Mutating a nanobody against a Chryseobacterium chagasin domain protein

The target is the proteinase inhibitor I42 chagasin domain-containing protein from Chryseobacterium.

Target sequence: MKKIISLLALLPSALLFSQQLTGVGFQKGENESWAINVDLSTKQNVIVSYPVLGCAGKWHLIKDEGKKILFKEVIEEGVDQCTPTGFVTLVKDEISPSAYRFYIYEKKEDKIPYAIGILEGK

Starting nanobody, numbered sequentially along the chain: QVQLQESGGGLVQPGGSLRLSCAASGFTFSFLRSSWVRQAPGEGREWVSDISWSGGRKFYADSVKGRFTIARDNVKNTLYLLMDSLKSDDTAVYYCARLVVVVDEEMFGLEIHWGQGTQVTVSS

Backbone model:
């Protein structure tokens, strides 16, 4: 007998994994913003690009706490243009249902990020 | 110090229109995202609308789509909410909320700044 309940429980979650986000970020100590694009097709295969900075890479899942998701960022293209690795905290915005805030830290335990910003659905 | 001030609320009959304004003062940098949020008596806050940092993308709650329009004037540093076809269910205090980058000696983060609110009452 097939477990129909487990199939129904997965359908809404599968649709959420096809999310395209775009946004703006800021690096500590710099005055200008930069664009960021994130493809959250799955939490295991997150593709990130920074077209103004000229680099791109991936976010590798560390932990999913629901409202807060932790990733390791690894830059794979344009490595000399961006910080090669970092720890990303992605947080659902407390006001806007379609928005996320991001914080990128050099070390996992750092209290002050070196980059921050906002992402929104396309 | 950032200060946000809403205006334009008031009493209006069902089917009427209002334009809310949110003027910003006390700083010179851009807002990453600007929002309207409302709160009816005895209820929690309800998100109404967002406008992106560029002004090119606008988002609306299903309850207000087609009736409300969010807009921004970067020269005046003012956020607007144009409300048409008002219903009694739209009665609430309307707040603007704007997201800013905060840079301090030991802080680098994002803060939401809130106005004090403006009352909108839709009543026969």
């Amino acid at each position: 007998m097939k477990k129909i309940i487990s199939l129904l429980a997965l359908l809404p979650s599968a649709l959420l994994f096809s999310q395209q986000l775009t946004g703006v970020g800021f690096q500590k100590g710099e005055n200008e913003s930069w664009a960021i694009n994130v493809d959250l097709s799955t939490k295991q295969n997150v593709i990130v690009s920074y077209p103004v900075l000229g680099c791109a890479g991936k976010w590798h899942l560390i932990k999913d706490e629901g409202k807060k998701i932790l990733f390791k960022e690894v830059i794979e293209e344009g490595v000399d243009q961006c910080t090669p690795t970092g720890f990303v905290t992605l947080v659902k915005d407390e006001i806007s249902p379609s928005a996320y805030r991001f914080y990128i830290y050099e070390k996992k335990e750092d209290k002050i990020p070196y980059a921050i910003g906002i992402l929104e659905g396309k | 110090q950032v200060q946000l001030q809403e205006s334009g609320g008031g009493l209006v009959q069902p089917g009427g229109s209002l334009r809310l304004s949110c003027a910003a003062s006390g700083f010179t940098f851009s807002f990453l995202r600007s929002s309207w949020v409302r709160q009816a008596p005895g209820e929690g806050r309800e998100w109404v609308s967002d406008i992106s940092w560029s002004g090119g993308r606008k988002f609306y709650a299903d309850s207000v789509k087609g009736r409300f329009t969010i807009a921004r004037d970067n020269v005046k540093n003012t956020l607007y909410l144009l409300m048409d076809s008002l219903k009694s269910d739209d009665t609430a205090v309307y707040y603007c909320a704007r997201l800013v980058v905060v840079v301090d000696e030991e802080m680098f983060g994002l803060e939401i700044h809130w106005g004090q609110g403006t009352q909108v009452t839709v009543s026969s």

All structures and changes in binding described here are computed predictions, and none has been measured.

1. The first step is Val101Gln+Glu106Val+Gly109Tyr, all in the nanobody's CDR3. Val101 rests against target Phe26 and Ile116, while Glu106 and Gly109 only graze target Ile112 and Ile116, respectively. The variant is predicted to bind much more weakly, so the starting sequence remains the working design. Gln101 keeps Phe26 but loses Ile116, the other two mutations add no contacts, and binder Leu32 leaves target Ile118. A polar amide on a hydrophobic patch is a plausible cost, although any of the three could contribute.

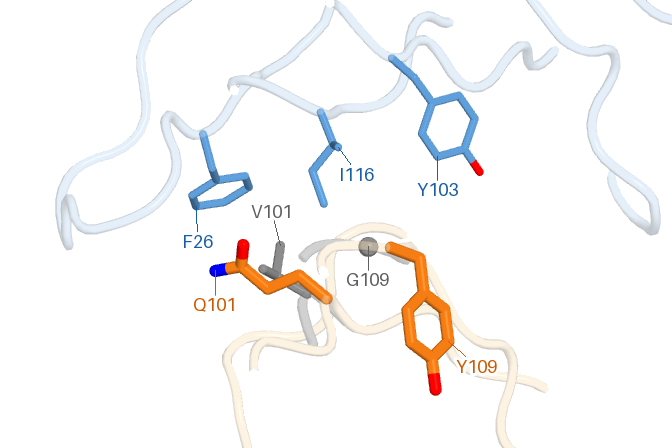
Val101Gln and Gly109Tyr are shown with old side chains in gray, new ones in orange, and target Phe26, Tyr103 and Ile116 in blue. Dashes in these pictures mark polar contacts in a single prediction; the description keeps to bonds found in a majority of the models.

2. Phe108Trp enlarges a CDR3 ring nestled between two target segments, Phe26 to Lys28 and Pro113 to Ile116. This design is predicted to bind more weakly, and phenylalanine stays. Tryptophan gains a hydrogen bond to the Pro113 backbone but gives up Tyr114 and Ala115. The larger indole probably cannot settle as snugly, and the new bond does not appear to compensate.

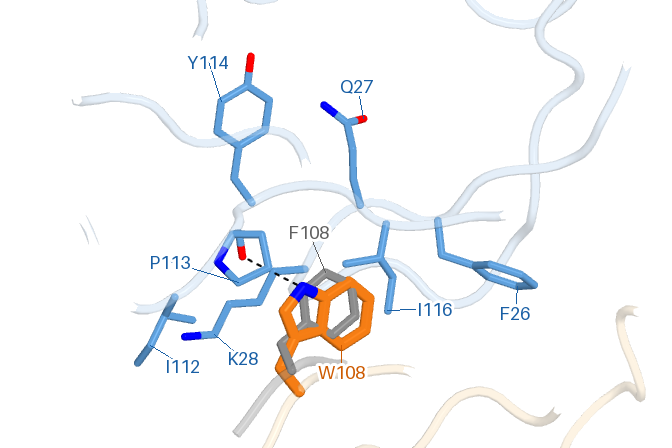
Phe108Trp is shown among target Phe26, Gln27, Lys28, Pro113, Tyr114 and Ile116.

3. In CDR2, Trp53Ser removes a ring that lies against target Val24. Predicted binding is about the same, and the working design keeps tryptophan. Serine hardly reaches Val24, while binder Arg33 picks up target Ala99. That so large a side chain is dispensable suggests its contact contributes little.

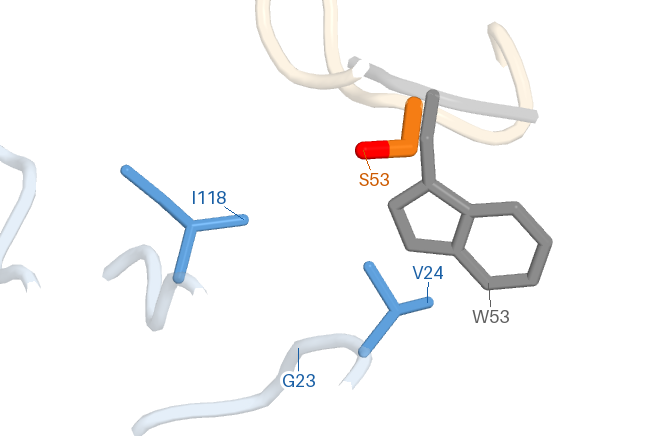
Trp53Ser appears beside target Gly23, Val24 and Ile118.

4. Ser52Arg+Leu99Ile+Leu110Trp spans CDR2 and CDR3. Ser52 just brushes target Glu120, Leu99 meets target Ile118, and Leu110 lies over target Arg101, Ile116 and Gly117. The combination is predicted to bind much more weakly and is dropped. Arg52 forms a salt bridge with Glu120, but binder Arg57 loses its own, so one ion pair merely replaces another. Ile99 loses Ile118, while Trp110 spreads onto that residue and target Tyr103. The added bulk may unsettle neighboring side chains, though the individual effects cannot be separated.

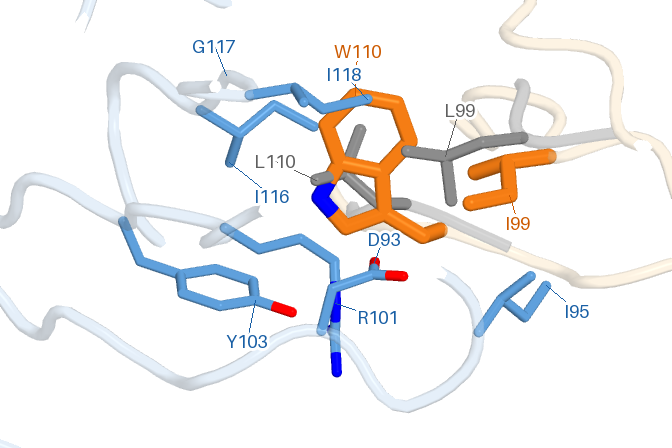
Leu110Trp and Leu99Ile are drawn with target Asp93, Arg101, Tyr103, Ile116 and Ile118.

5. Next comes Leu32Met+Arg57Ala+Phe108Ile. Leu32 in CDR1 touches target Phe26 and Ile118, Arg57 in CDR2 pairs with target Glu120 and hydrogen bonds to the Gly121 backbone, and Phe108 bridges its two target segments. Predicted to bind much more weakly, the variant is set aside. Met32 adds target Val24 and Gly117, but Ala57 forfeits both polar interactions, and Ile108 loses target Gln27, Tyr114 and Ala115. Binder Val101, Leu110 and Ile112 also shed contacts, suggesting that the ring helps seat CDR3, though the other mutations may share the cost.

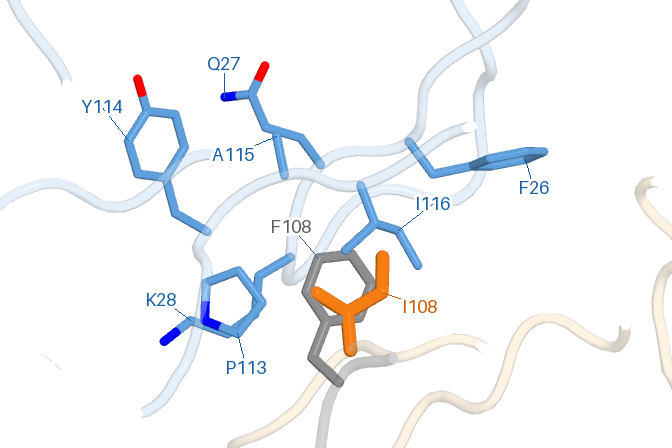
Phe108Ile is shown with target Phe26 to Lys28 and Pro113 to Ile116.

6. Ser52Phe changes the small CDR2 residue that only skims target Glu120. The nanobody is now predicted to bind more tightly, and this becomes the working design. The ring lies across target Thr22, Gly23, Ile118 and Glu120. It probably fills space that serine left open, burying enough surface to outweigh the loss of binder Arg57's hydrogen bond to target Gly121.

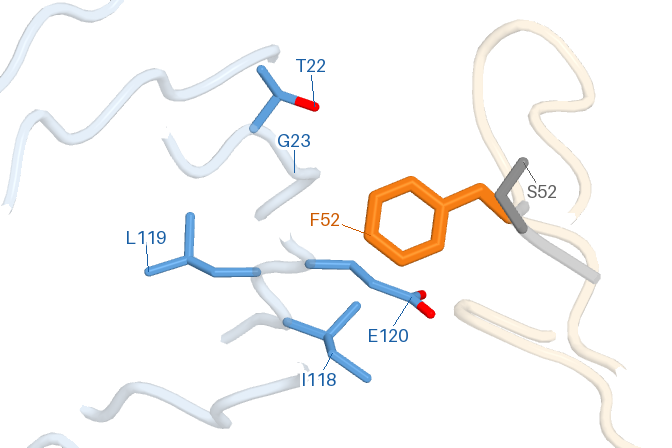
Ser52Phe appears with target Thr22, Gly23, Ile118, Leu119 and Glu120.

7. Arg33Lys alters a CDR1 residue that forms a salt bridge with target Asp93, hydrogen bonds to Ser96 and leans on Ile118. There is essentially no change in predicted binding, so arginine stays. Lysine preserves both polar interactions and rests against target Ser96 and Ala99 instead of Ile118. Either positive side chain seems able to satisfy the aspartate.

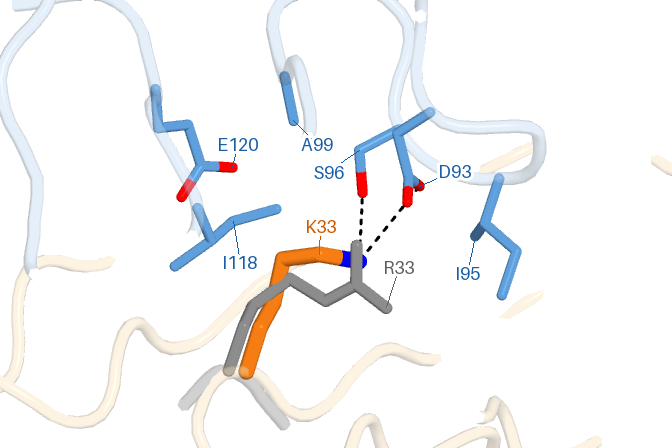
Arg33Lys is drawn near target Asp93, Ser96, Ala99 and Ile118.

8. Ser30Ile replaces a CDR1 serine at the fringe of target Phe26. The variant is predicted to bind about as tightly as the working design and is not adopted. Isoleucine does make proper contact with the ring, but this spot may be too peripheral for extra hydrophobic surface to matter.

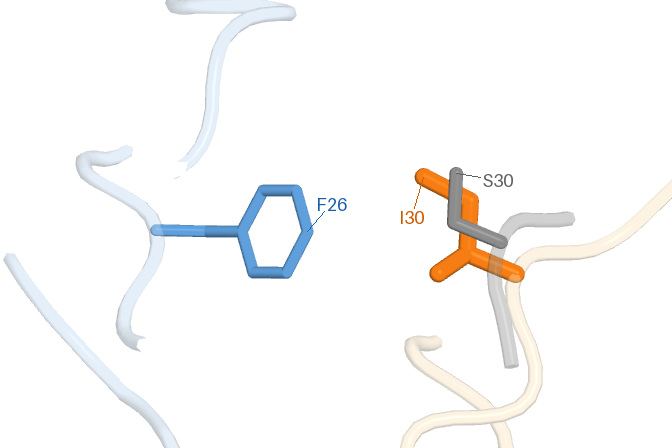
Ser30Ile is shown next to target Phe26.

9. This step combines Asp50Ala+Phe108Tyr+Ile112Val. Asp50 in CDR2 hydrogen bonds to target Ser96 while sitting close to the like charge of target Glu120. Phe108 occupies its site beside target Phe26, and binder Ile112 touches target Ile95. The result is predicted to bind much more weakly and is discarded. Ala50 has no lasting contact, whereas Val112 keeps Ile95. Tyr108 hydrogen bonds to the target backbone from Phe26 to Lys28 but loses packing against Phe26 and Tyr114. The missing Ser96 bond, a ring displaced by its hydroxyl, or both may outweigh any relief of charge repulsion.

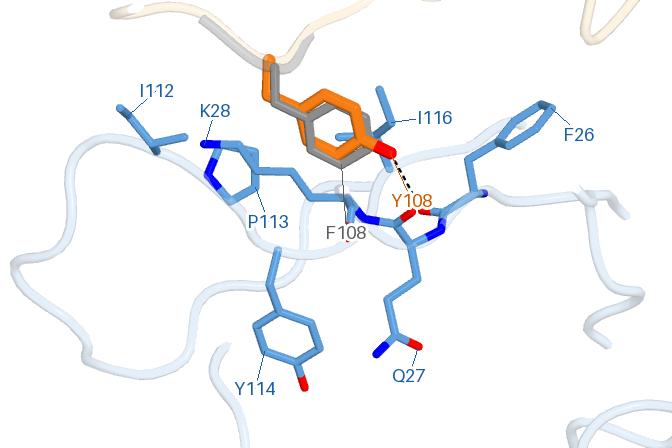
Phe108Tyr appears among target Phe26, Gln27, Lys28, Pro113, Tyr114 and Ile116.

10. Leu32Phe+Phe59Lys+Leu99Ile touches all three CDRs. In the working design, Leu32 contacts target Val24, Phe26, Gly117 and Ile118, Phe59 covers target Glu120 and Gly121, and Leu99 meets target Arg101 and Ile118. With these mutations the nanobody is predicted to bind much more weakly, and none is kept. Phe32 has the same partners as leucine, and Lys59 gains a salt bridge to Glu120 and a hydrogen bond to the Gly121 backbone. However, Ile99 loses Arg101 and binder Arg33 leaves Ile118. Poorer packing may outweigh the polar gains, but the contacts do not readily explain so large a drop.

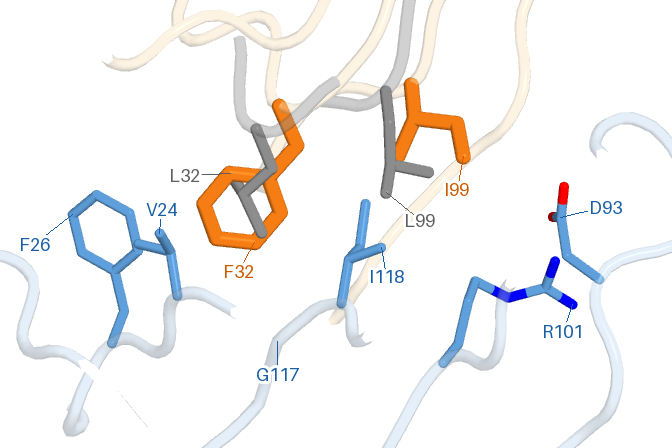
Leu32Phe and Leu99Ile are shown with target Val24, Phe26, Arg101, Gly117 and Ile118.

11. Ser30Met puts a long, flexible side chain where serine scarcely reaches target Phe26. Predicted binding hardly moves, and serine is retained. Methionine lies against Phe26, and binder Phe52 picks up target Ala99. As with isoleucine, a hydrophobic contact from this position appears to be worth little.

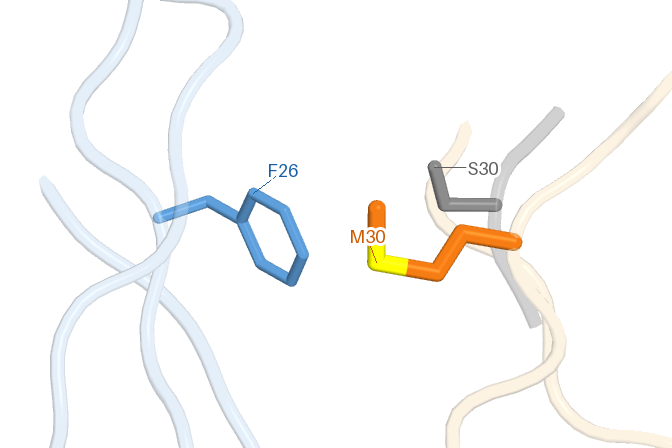
Ser30Met is drawn beside target Phe26.

12. Val101Phe enlarges the CDR3 residue that sits on target Phe26 and Ile116. The mutant is predicted to bind more weakly, so valine stays. Like glutamine earlier, phenylalanine holds Phe26 but loses Ile116. Hydrophobicity alone seems insufficient here, and the compact shape of valine probably fits the space better.

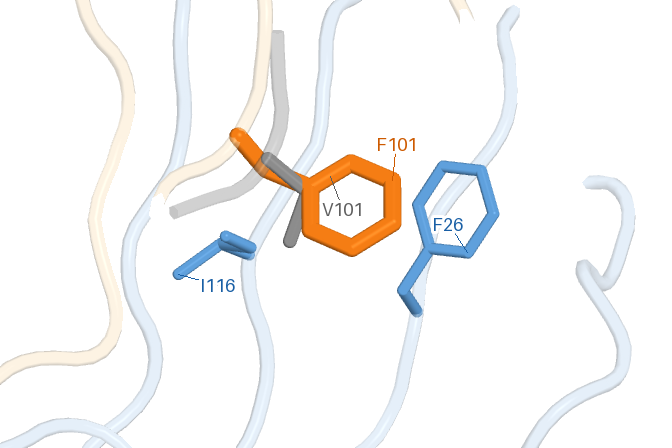
Val101Phe appears with target Phe26 and Ile116.

13. Phe52Tyr adds a hydroxyl to the ring covering target Thr22, Gly23, Ile118 and Glu120. The two versions are predicted to bind about equally, and the working design keeps phenylalanine. Tyrosine loses Thr22 and Gly23, while binder Arg57 regains its hydrogen bond to target Gly121. Both rings cover Ile118 and Glu120, which may be the main benefit of an aromatic residue here.

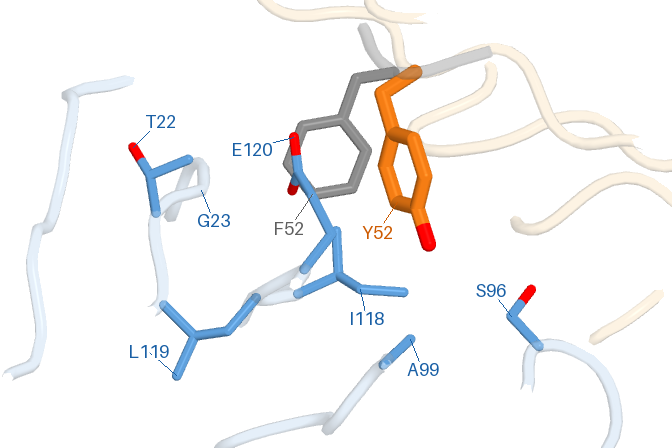
Phe52Tyr is shown near target Thr22, Gly23, Ile118 and Glu120.

14. Leu32Tyr+Trp53Arg+Ile112Val changes three hydrophobic contacts. Leu32 sits on target Val24, Phe26, Gly117 and Ile118, Trp53 now leans on Phe26, and binder Ile112 meets target Ile95. This variant is predicted to bind much more weakly and is not carried forward. No reliable bound arrangement emerges, so its contacts cannot be described. Crowding by tyrosine or a new charge beside the hydrophobic patch could be responsible, but both are conjecture.

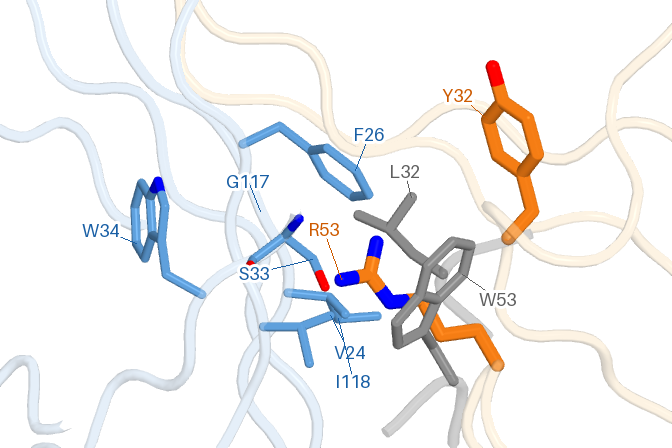
Leu32Tyr and Trp53Arg are overlaid on the working design's pose, with target Val24, Phe26, Ser33, Trp34, Gly117 and Ile118.

15. Leu32Ala+Arg33Lys+Val103Asp spans CDR1 and CDR3. Leu32 covers the patch around target Phe26 and Ile118, Arg33 engages target Asp93, Ser96 and Ile118, and Val103 has no consistent partner. The combination is predicted to bind more tightly and becomes the working design. Asp103 forms a salt bridge with target Lys28 and a hydrogen bond to the Gly29 backbone. Binder Asp104 adds a backbone hydrogen bond with Lys28, and framework Trp47 bonds to Ser96. Lys33 keeps arginine's partners, Ala32 retains only Phe26, and binder Val101 loses target Ile116, so that contact is apparently not essential. Since Arg33Lys alone was neutral, the polar contacts around Asp103 are a likely source of the gain, but trimming position 32 may also help.

The best design overall comes from step 15. It carries Leu32Ala+Arg33Lys+Ser52Phe+Val103Asp, has a confidently modelled interface, and is predicted to bind much more tightly than the starting nanobody.

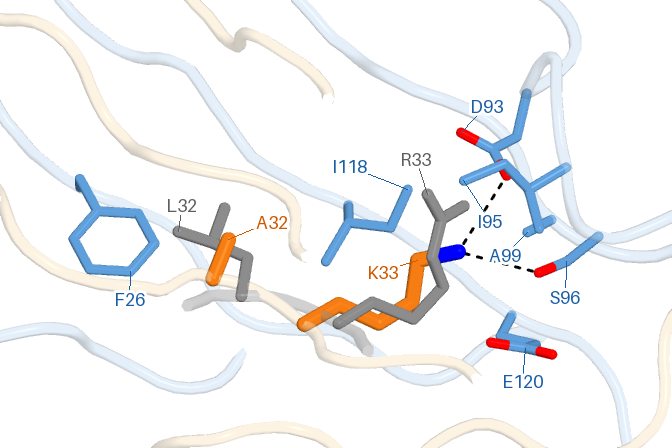
Arg33Lys and Leu32Ala are drawn with target Phe26, Asp93, Ser96 and Ile118.

Final sequence: QVQLQESGGGLVQPGGSLRLSCAASGFTFSFAKSSWVRQAPGEGREWVSDIFWSGGRKFYADSVKGRFTIARDNVKNTLYLLMDSLKSDDTAVYYCARLVVVDDEEMFGLEIHWGQGTQVTVSS

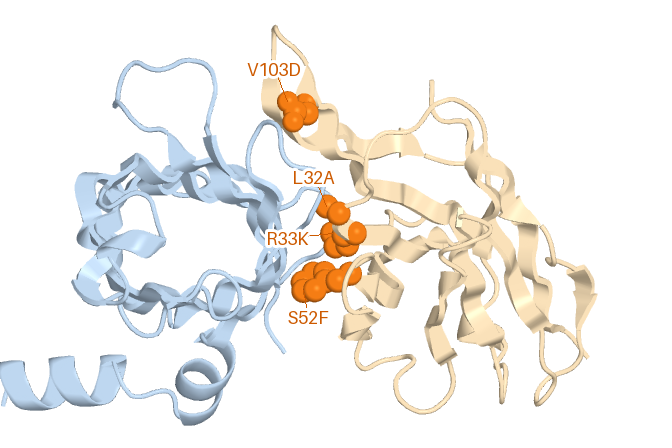
The whole final complex shows the target in pale blue and the binder in pale orange, with side chains that differ from the start as orange spheres.

Against this target, the predictions favor closely fitted hydrophobic side chains over the strands bearing Phe26, Ile116 and Ile118. The clearest preferences on the binder are phenylalanine at 108, a compact valine at 101, and phenylalanine or tyrosine at 52. Binder Leu99 and Leu110 complete this surface, and Trp47, Ile112 and Trp114 gather around target Ile95, though none of these was tested alone.

Around that core, the favored design matches the target's polar groups: lysine or arginine at 33 for Asp93, aspartate at 50 for Ser96, and aspartate at 103 for Lys28. Support for both aspartates, and for a small residue at 32, comes only from combined mutations.

The predictions argue against larger rings at 108 and bulk at 101. Less certainly, they disfavor isoleucine at 99 or 108 and enlarged side chains at 32 or 110. Extra hydrophobic contact at 30 and the ring at 53 make little predicted difference, so a contact is worth judging by where it sits and what it displaces.